Student: The target is UPF0102 protein H8F01_13075 from Xanthomonadales: MRAAGAAFEQRACAELQRAGFALLDRNYTTRYGELDLVMLEAGTVVFVEVRHRRYASHGGAAVSVTASKQARLVAAAELWLAAHPKHARLPCRFDVVSYDGPGDSALMHHWRGAFEAC

The starting minibinder is: SDLEIVENYRPFLQKSLKEAKADFKSKKKSGLFSKKQVRDAKNIVKALKMKLKLNARAYKVVKADQ

Predicted complex (target, then binder):
Amino acid sequence: MRAAGAAFEQRACAELQRAGFALLDRNYTTRYGELDLVMLEAGTVVFVEVRHRRYASHGGAAVSVTASKQARLVAAAELWLAAHPKHARLPCRFDVVSYDGPGDSALMHHWRGAFEAC
Amino acid sequence: SDLEIVENYRPFLQKSLKEAKADFKSKKKSGLFSKKQVRDAKNIVKALKMKLKLNARAYKVVKADQ
């Protein structure tokens, strides 16, 4: 586990929990990809990708998820849903949480529905 | 296997969608339910249709890896 990645994933989890999200799972790993956080918000299963960039990018779709990454996250999410029947019929979405800047001063941004897959 | 998991999940979603469509139609036809209750039932149908699209995308990824 990457120390910088784990620290930001924990920060994102804590911030989302304070915002009323419930944690369902974390670091769910498949051959296709990893789900950083799986959360529940108002009856919706939310797959959260956590990103950190030391320097803010200019004019960027810096939070955009590539088509290749989307496909891997979709496969991982499907496997998670199939394995968790209590949540399998709930609506779901993919969010991105980004941290821009160094360490403790990084600014959090939450992009709800960062790409359409549900 | 992962392929079997994705394949076996699809009939569950299809059954769930069929049930949700029947529930929505029943509530809309009866006139005994609030606008919110009818809208919620419709939104469940929409969510399950989207989940079937997700399942199809996942199948392509998992199948290609086989």

All structures here are modeled, so every effect on binding is a prediction rather than a measurement.

The first round changes the binder's I to L at position 5, K to D at 51 and N to E at 55. What happens?

Tutor: Computed binding goes down sharply, with no reliable pose. Originally, I5 touches target L79, K51 hydrogen-bonds to the backbone of target A88 and L90, and N55 hydrogen-bonds to target E78. Aspartate cannot donate those backbone bonds, and glutamate probably repels E78, but the mutations aren't separated.

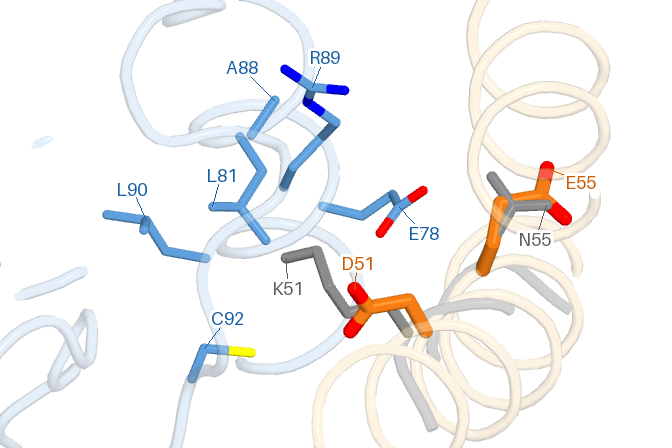
K to D at 51 and N to E at 55, overlaid on the parent's pose near target E78, A88 and L90, with old side chains gray, new ones orange and target residues blue. In every panel, a dashed line is a polar contact in that particular model; some don't hold up in repeat predictions, and the text doesn't count them.

Student: What about V to S at position 6?

Tutor: The modelled interaction gets weaker. V6, on the binder's first helix, rests against target E78. Serine offers less nonpolar surface, which may matter, though its placement is uncertain.

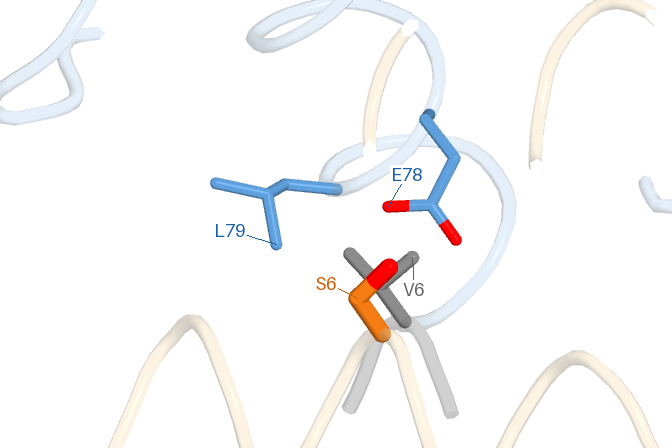
V to S at 6, near target E78 and L79.

Student: And D to L at position 2, K to E at 51 and N to A at 55?

Tutor: That comes out far behind in the prediction, without a trustworthy pose. D2 has a salt bridge to target R31 and a hydrogen bond to target Y32. Leucine can make neither, and the other replacements cannot donate the hydrogen bonds of K51 and N55. Any of these losses could contribute.

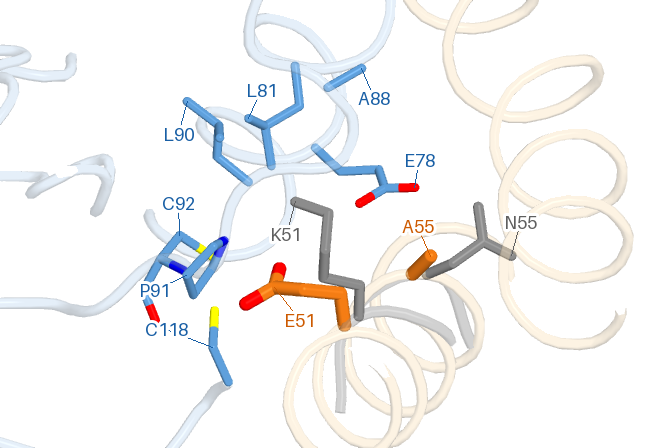
K to E at 51 and N to A at 55, overlaid on the parent's pose near target E78, A88 and L90.

Student: How about I to V at position 44, L to V at 48 and V to I at 62?

Tutor: Computed binding goes up substantially, and this becomes the parent sequence. All three lie on the binder's second helix. V44 meets target R89, where I44 had no consistent contact, and V48 keeps its predecessor's contact with R89. I62, one carbon larger, reaches target A75 and L79 as well as Y32. Binder Y9 and F12 also gain target P85, while Y9 leaves A88. Filling the nonpolar patch at 62 plausibly helps, but the credit belongs to the set.

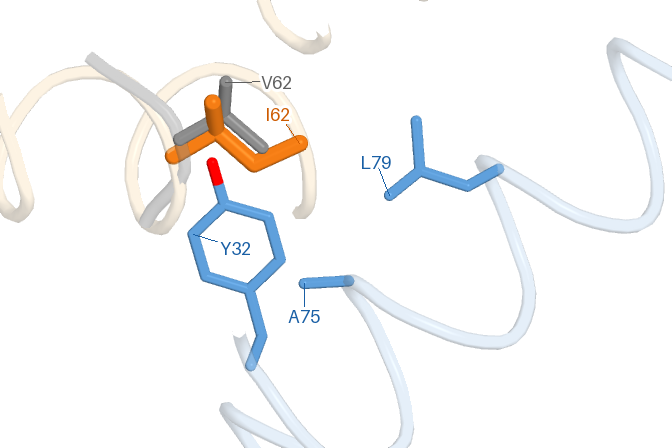
V to I at 62, with target Y32, A75 and L79.

Student: Next, D to W at position 2, L to R at 54 and R to L at 57?

Tutor: The predicted effect is strongly negative, and no dependable pose emerges. In the parent, D2 hydrogen-bonds to target Y32, L54 and R57 lie against target V74, and R57 bonds to the backbone of target E116 and A117. Bulk at 2 or a charge against the greasy V74 could be responsible.

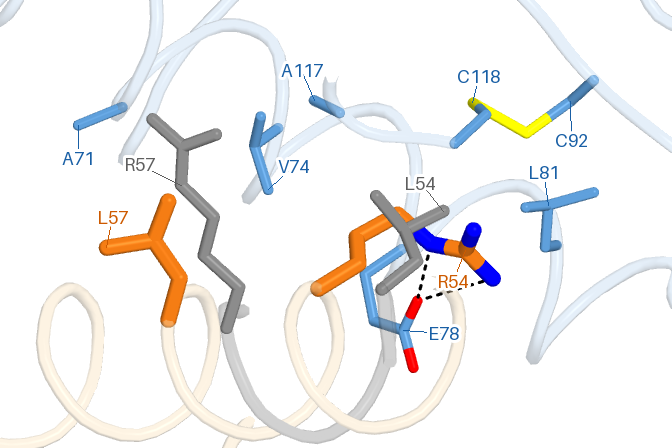
L to R at 54 and R to L at 57, near target V74 and A117.

Student: What do Y to W at position 9, L to F at 13 and V to A at 44 do?

Tutor: The modelled interaction gets much weaker. Y9 spans target E78, L81, A82 and P85. Tryptophan keeps the latter two and adds A88, but gives up E78 and L81. F13 only grazes the target, as L13 does, and A44 loses target R89. Binder I5 and F12 shed contacts too, so the larger rings may unsettle the first helix.

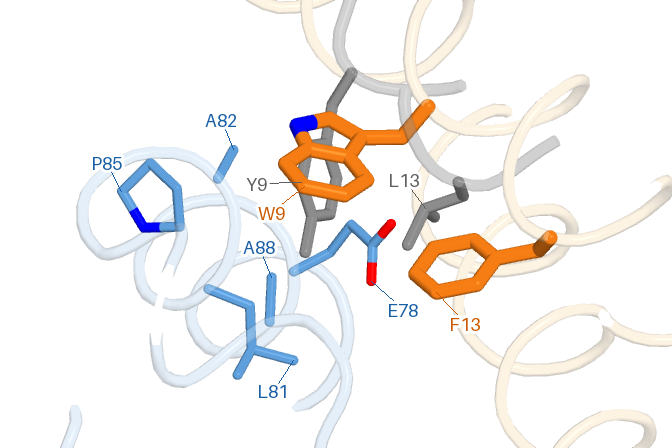
Y to W at 9 and L to F at 13, near target E78, L81, A82 and P85.

Student: Then V to H at position 6, L to N at 13 and R to Q at 57?

Tutor: Computed binding drops steeply, leaving no credible pose. Polar residues replace V6, which touches target E78, and L13, which skims E78 and A88. Glutamine may also fall short of the target backbone that R57 reaches. I can't apportion the effect.

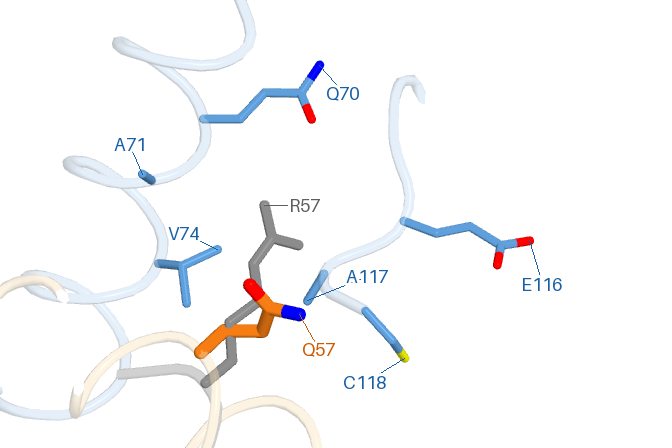
R to Q at 57, near target V74, E116 and A117.

Student: And I to A at position 5, V to G at 48 and I to L at 62?

Tutor: This one falls far behind in the prediction, and its pose is unreliable. Alanine and glycine remove carbon that meets target L79 and R89, respectively, and glycine tends to destabilize helices. Leucine may also fit target Y32, A75 and L79 differently from isoleucine.

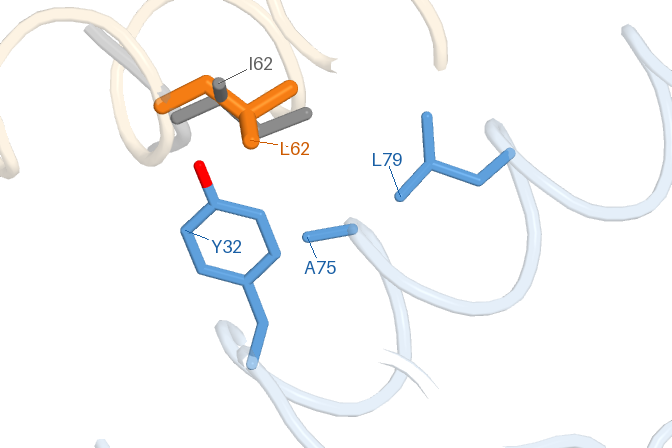
I to L at 62, near target Y32, A75 and L79.

Student: What about A to K at position 58 alone?

Tutor: The predicted effect is large and negative. A58 sits against V74 and E78 on the target's helix. Lysine might seem a good partner for E78, but no convincing pose results. Probably the helices approach too closely here for a long side chain.

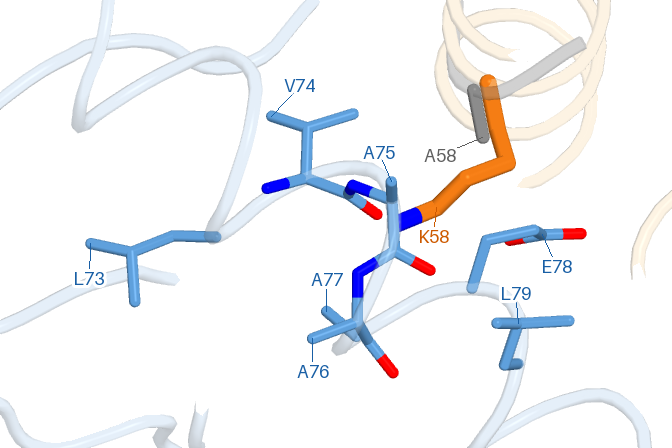
A to K at 58, overlaid on the parent's pose near target V74, A75 and E78.

Student: And K to W at position 53?

Tutor: Computed binding goes down a long way. K53 touches target C118, and tryptophan touches both C118 and A117. Meanwhile binder A47 loses target L90, and R57 loses its bond to the E116 backbone. The ring may disturb its neighbors, though these small shifts don't fully explain the drop.

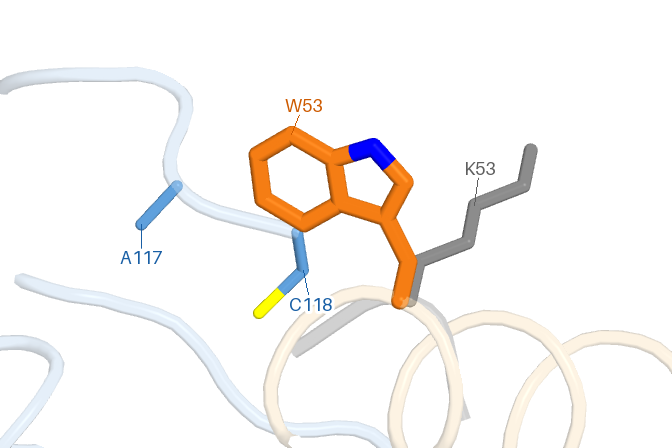
K to W at 53, with target A117 and C118.

Student: How does K to H at position 51 fare?

Tutor: It comes out ahead in the prediction and is carried forward as the parent sequence. K51 contacts target L81 and C92 and bonds to the backbone of H87, A88 and L90. Histidine drops C92 and H87, keeps the rest, and lies against A88, which binder F12 leaves. A compact ring that still donates hydrogen bonds may suit this loop better than a flexible lysine.

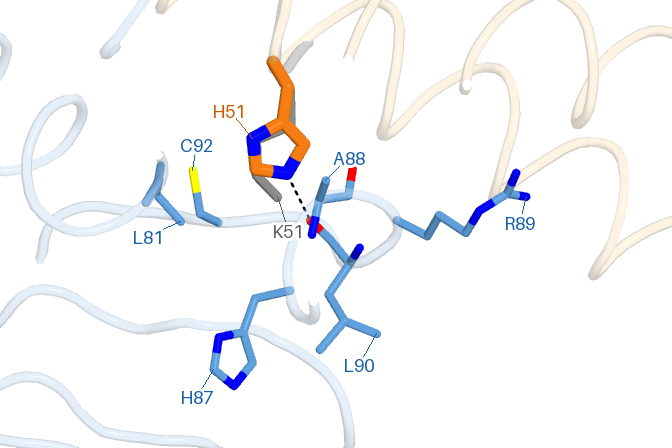
K to H at 51, with target L81, H87, A88 and L90.

Student: Now L to M at position 54, N to L at 55 and I to L at 62?

Tutor: The modelled interaction becomes far weaker. M54 extends beyond target V74 to E78, C92, F94 and A117. However, L55 forfeits the hydrogen bond to E78, L62 keeps only target Y32, and binder V6 and Y9 lose E78. Methionine's wider reach apparently doesn't compensate, though its own effect is unknown.

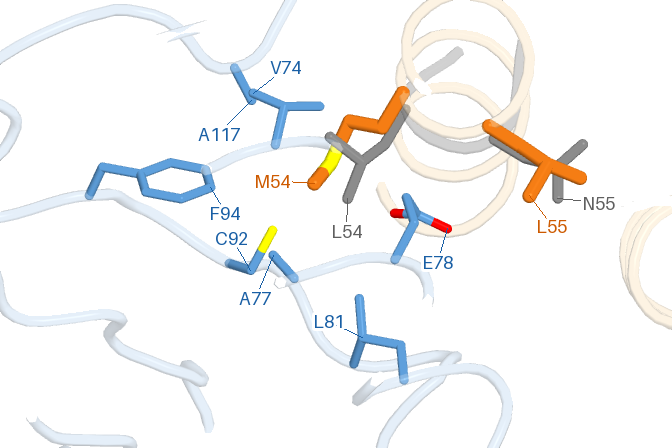
L to M at 54 and N to L at 55, near target V74, E78, C92 and F94.

Student: What of A to P at position 58, I to Q at 62 and D to E at 65?

Tutor: A strongly negative predicted effect, with no settled pose. Proline probably distorts the binder's helix where A58 meets target V74 and E78. Glutamine brings polarity to the nonpolar patch under I62, and glutamate lengthens the side chain that pairs with target R31. Their shares are unclear.

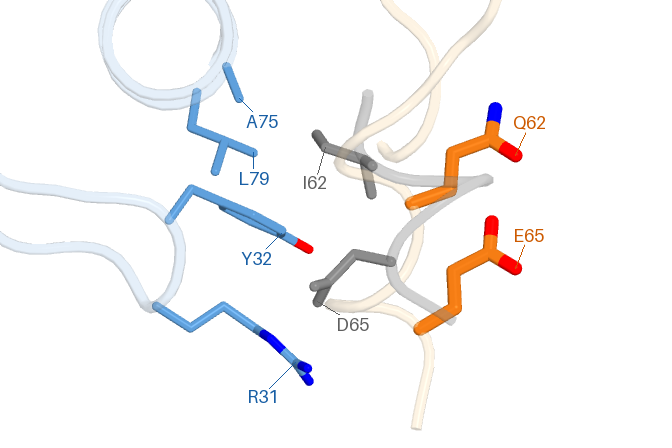
I to Q at 62 and D to E at 65, overlaid on the parent's pose near target R31, Y32, A75 and L79.

Student: And R to E at position 57?

Tutor: Computed binding is essentially unchanged, so the parent keeps R57. Glutamate loses the bond to target A117's backbone and only brushes V74, while binder L54 picks up target F94 and A117. The arginine seems dispensable, suggesting that the earlier drops involving 57 owe more to the accompanying mutations.

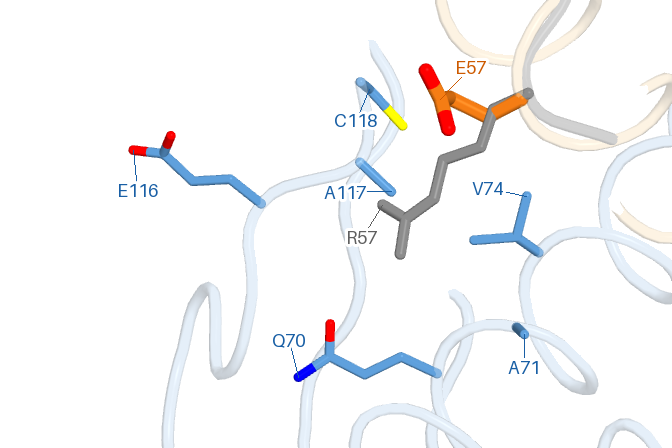
R to E at 57, near target V74 and A117.

Student: What about Y to R at position 9?

Tutor: It comes out behind in the prediction. Arginine gains a salt bridge to target E78 and a bond to A88's backbone, but loses tyrosine's contacts with L81 and P85. Binder E19 also loses its salt bridge to target R89, and V44 its contact there. The ring's broad coverage seems worth more than the new polar bonds.

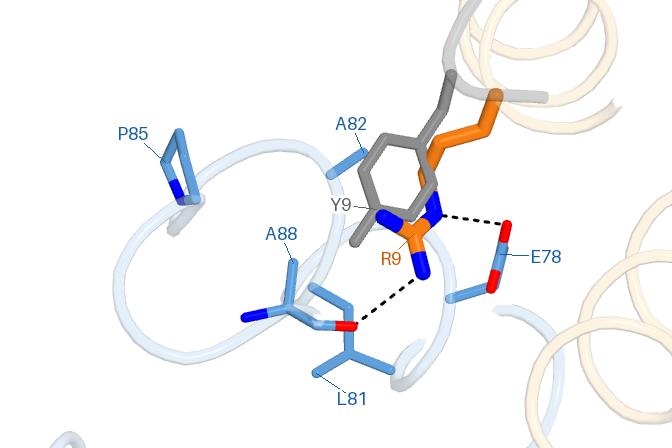
Y to R at 9, with target E78, L81, A82, P85 and A88.

Student: And Y to K at position 9, E to Q at 19 and I to Q at 62?

Tutor: The modelled interaction weakens greatly, and the binder's placement is doubtful. Together these remove the ring over target L81 and P85, the charge paired with R89, and the nonpolar contact with A75 and L79. No single cause can be picked out.

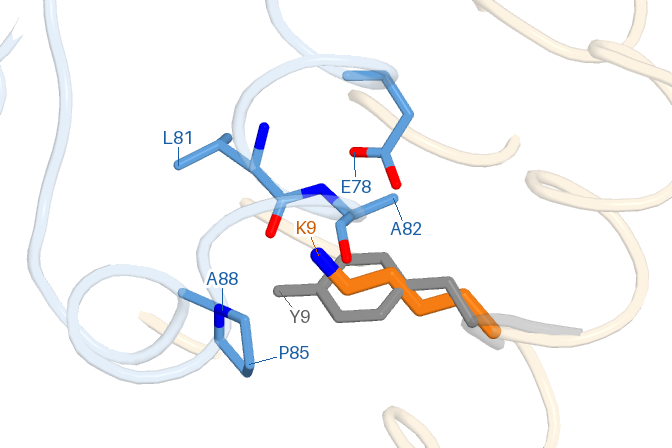
Y to K at 9, near target E78, L81, A82 and P85.

Student: What does L to D at position 13 do?

Tutor: Computed binding goes down heavily. L13 only grazes target E78 and A88, and aspartate makes no lasting contact, so direct contacts explain little. Yet binder Y9 and F12 lose target P85, and E19 loses R89. Leucine may support the binder's own helix packing, which could also bear on the rounds with F or N here.

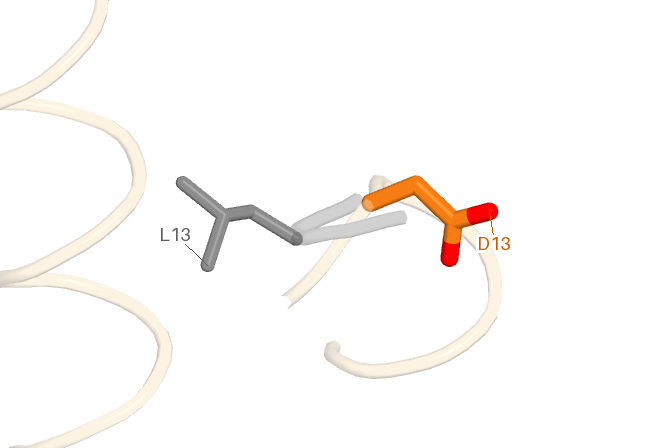
L to D at 13, with the old binder overlaid on the new pose and no target residue close enough to draw.

Student: Which design is best overall, and what does this target want?

Tutor: The best carries I to V at 44, L to V at 48, K to H at 51 and V to I at 62. It comes out far ahead of the start in the prediction, with a confidently modelled interface: SDLEIVENYRPFLQKSLKEAKADFKSKKKSGLFSKKQVRDAKNVVKAVKMHLKLNARAYKVIKADQ

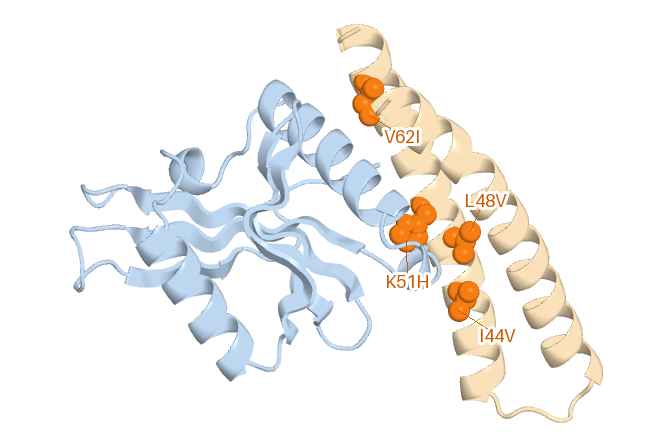
The final complex, with the target pale blue, the binder pale orange and side chains that differ from the start as orange spheres.

Tutor: The predictions favor close, largely nonpolar packing along the target's helix: binder V6 against E78, tyrosine at 9 over L81 and P85, and small alanine at 58 beside V74. At the target's A88 to L90 loop, they favor a compact hydrogen-bond donor, histidine, at 51. Leucine at 13 seems to help indirectly, while 57 tolerates charge reversal.

Other preferences rest on combined mutations and are less certain: isoleucine at 62 against target Y32, A75 and L79, valines at 44 and 48 against R89, and nonpolar residues at 5 and 54. The same goes for the polar links from binder N55 to target E78, D2 to Y32, E19 to R89 and D65 to R31.

The predictions argue against bulk at 53 or 58, serine at 6, arginine at 9 and aspartate at 13, and more tentatively against acids at 51 or 55 and glutamine or leucine at 62. An added contact or salt bridge can still lower computed binding when the surrounding fit suffers.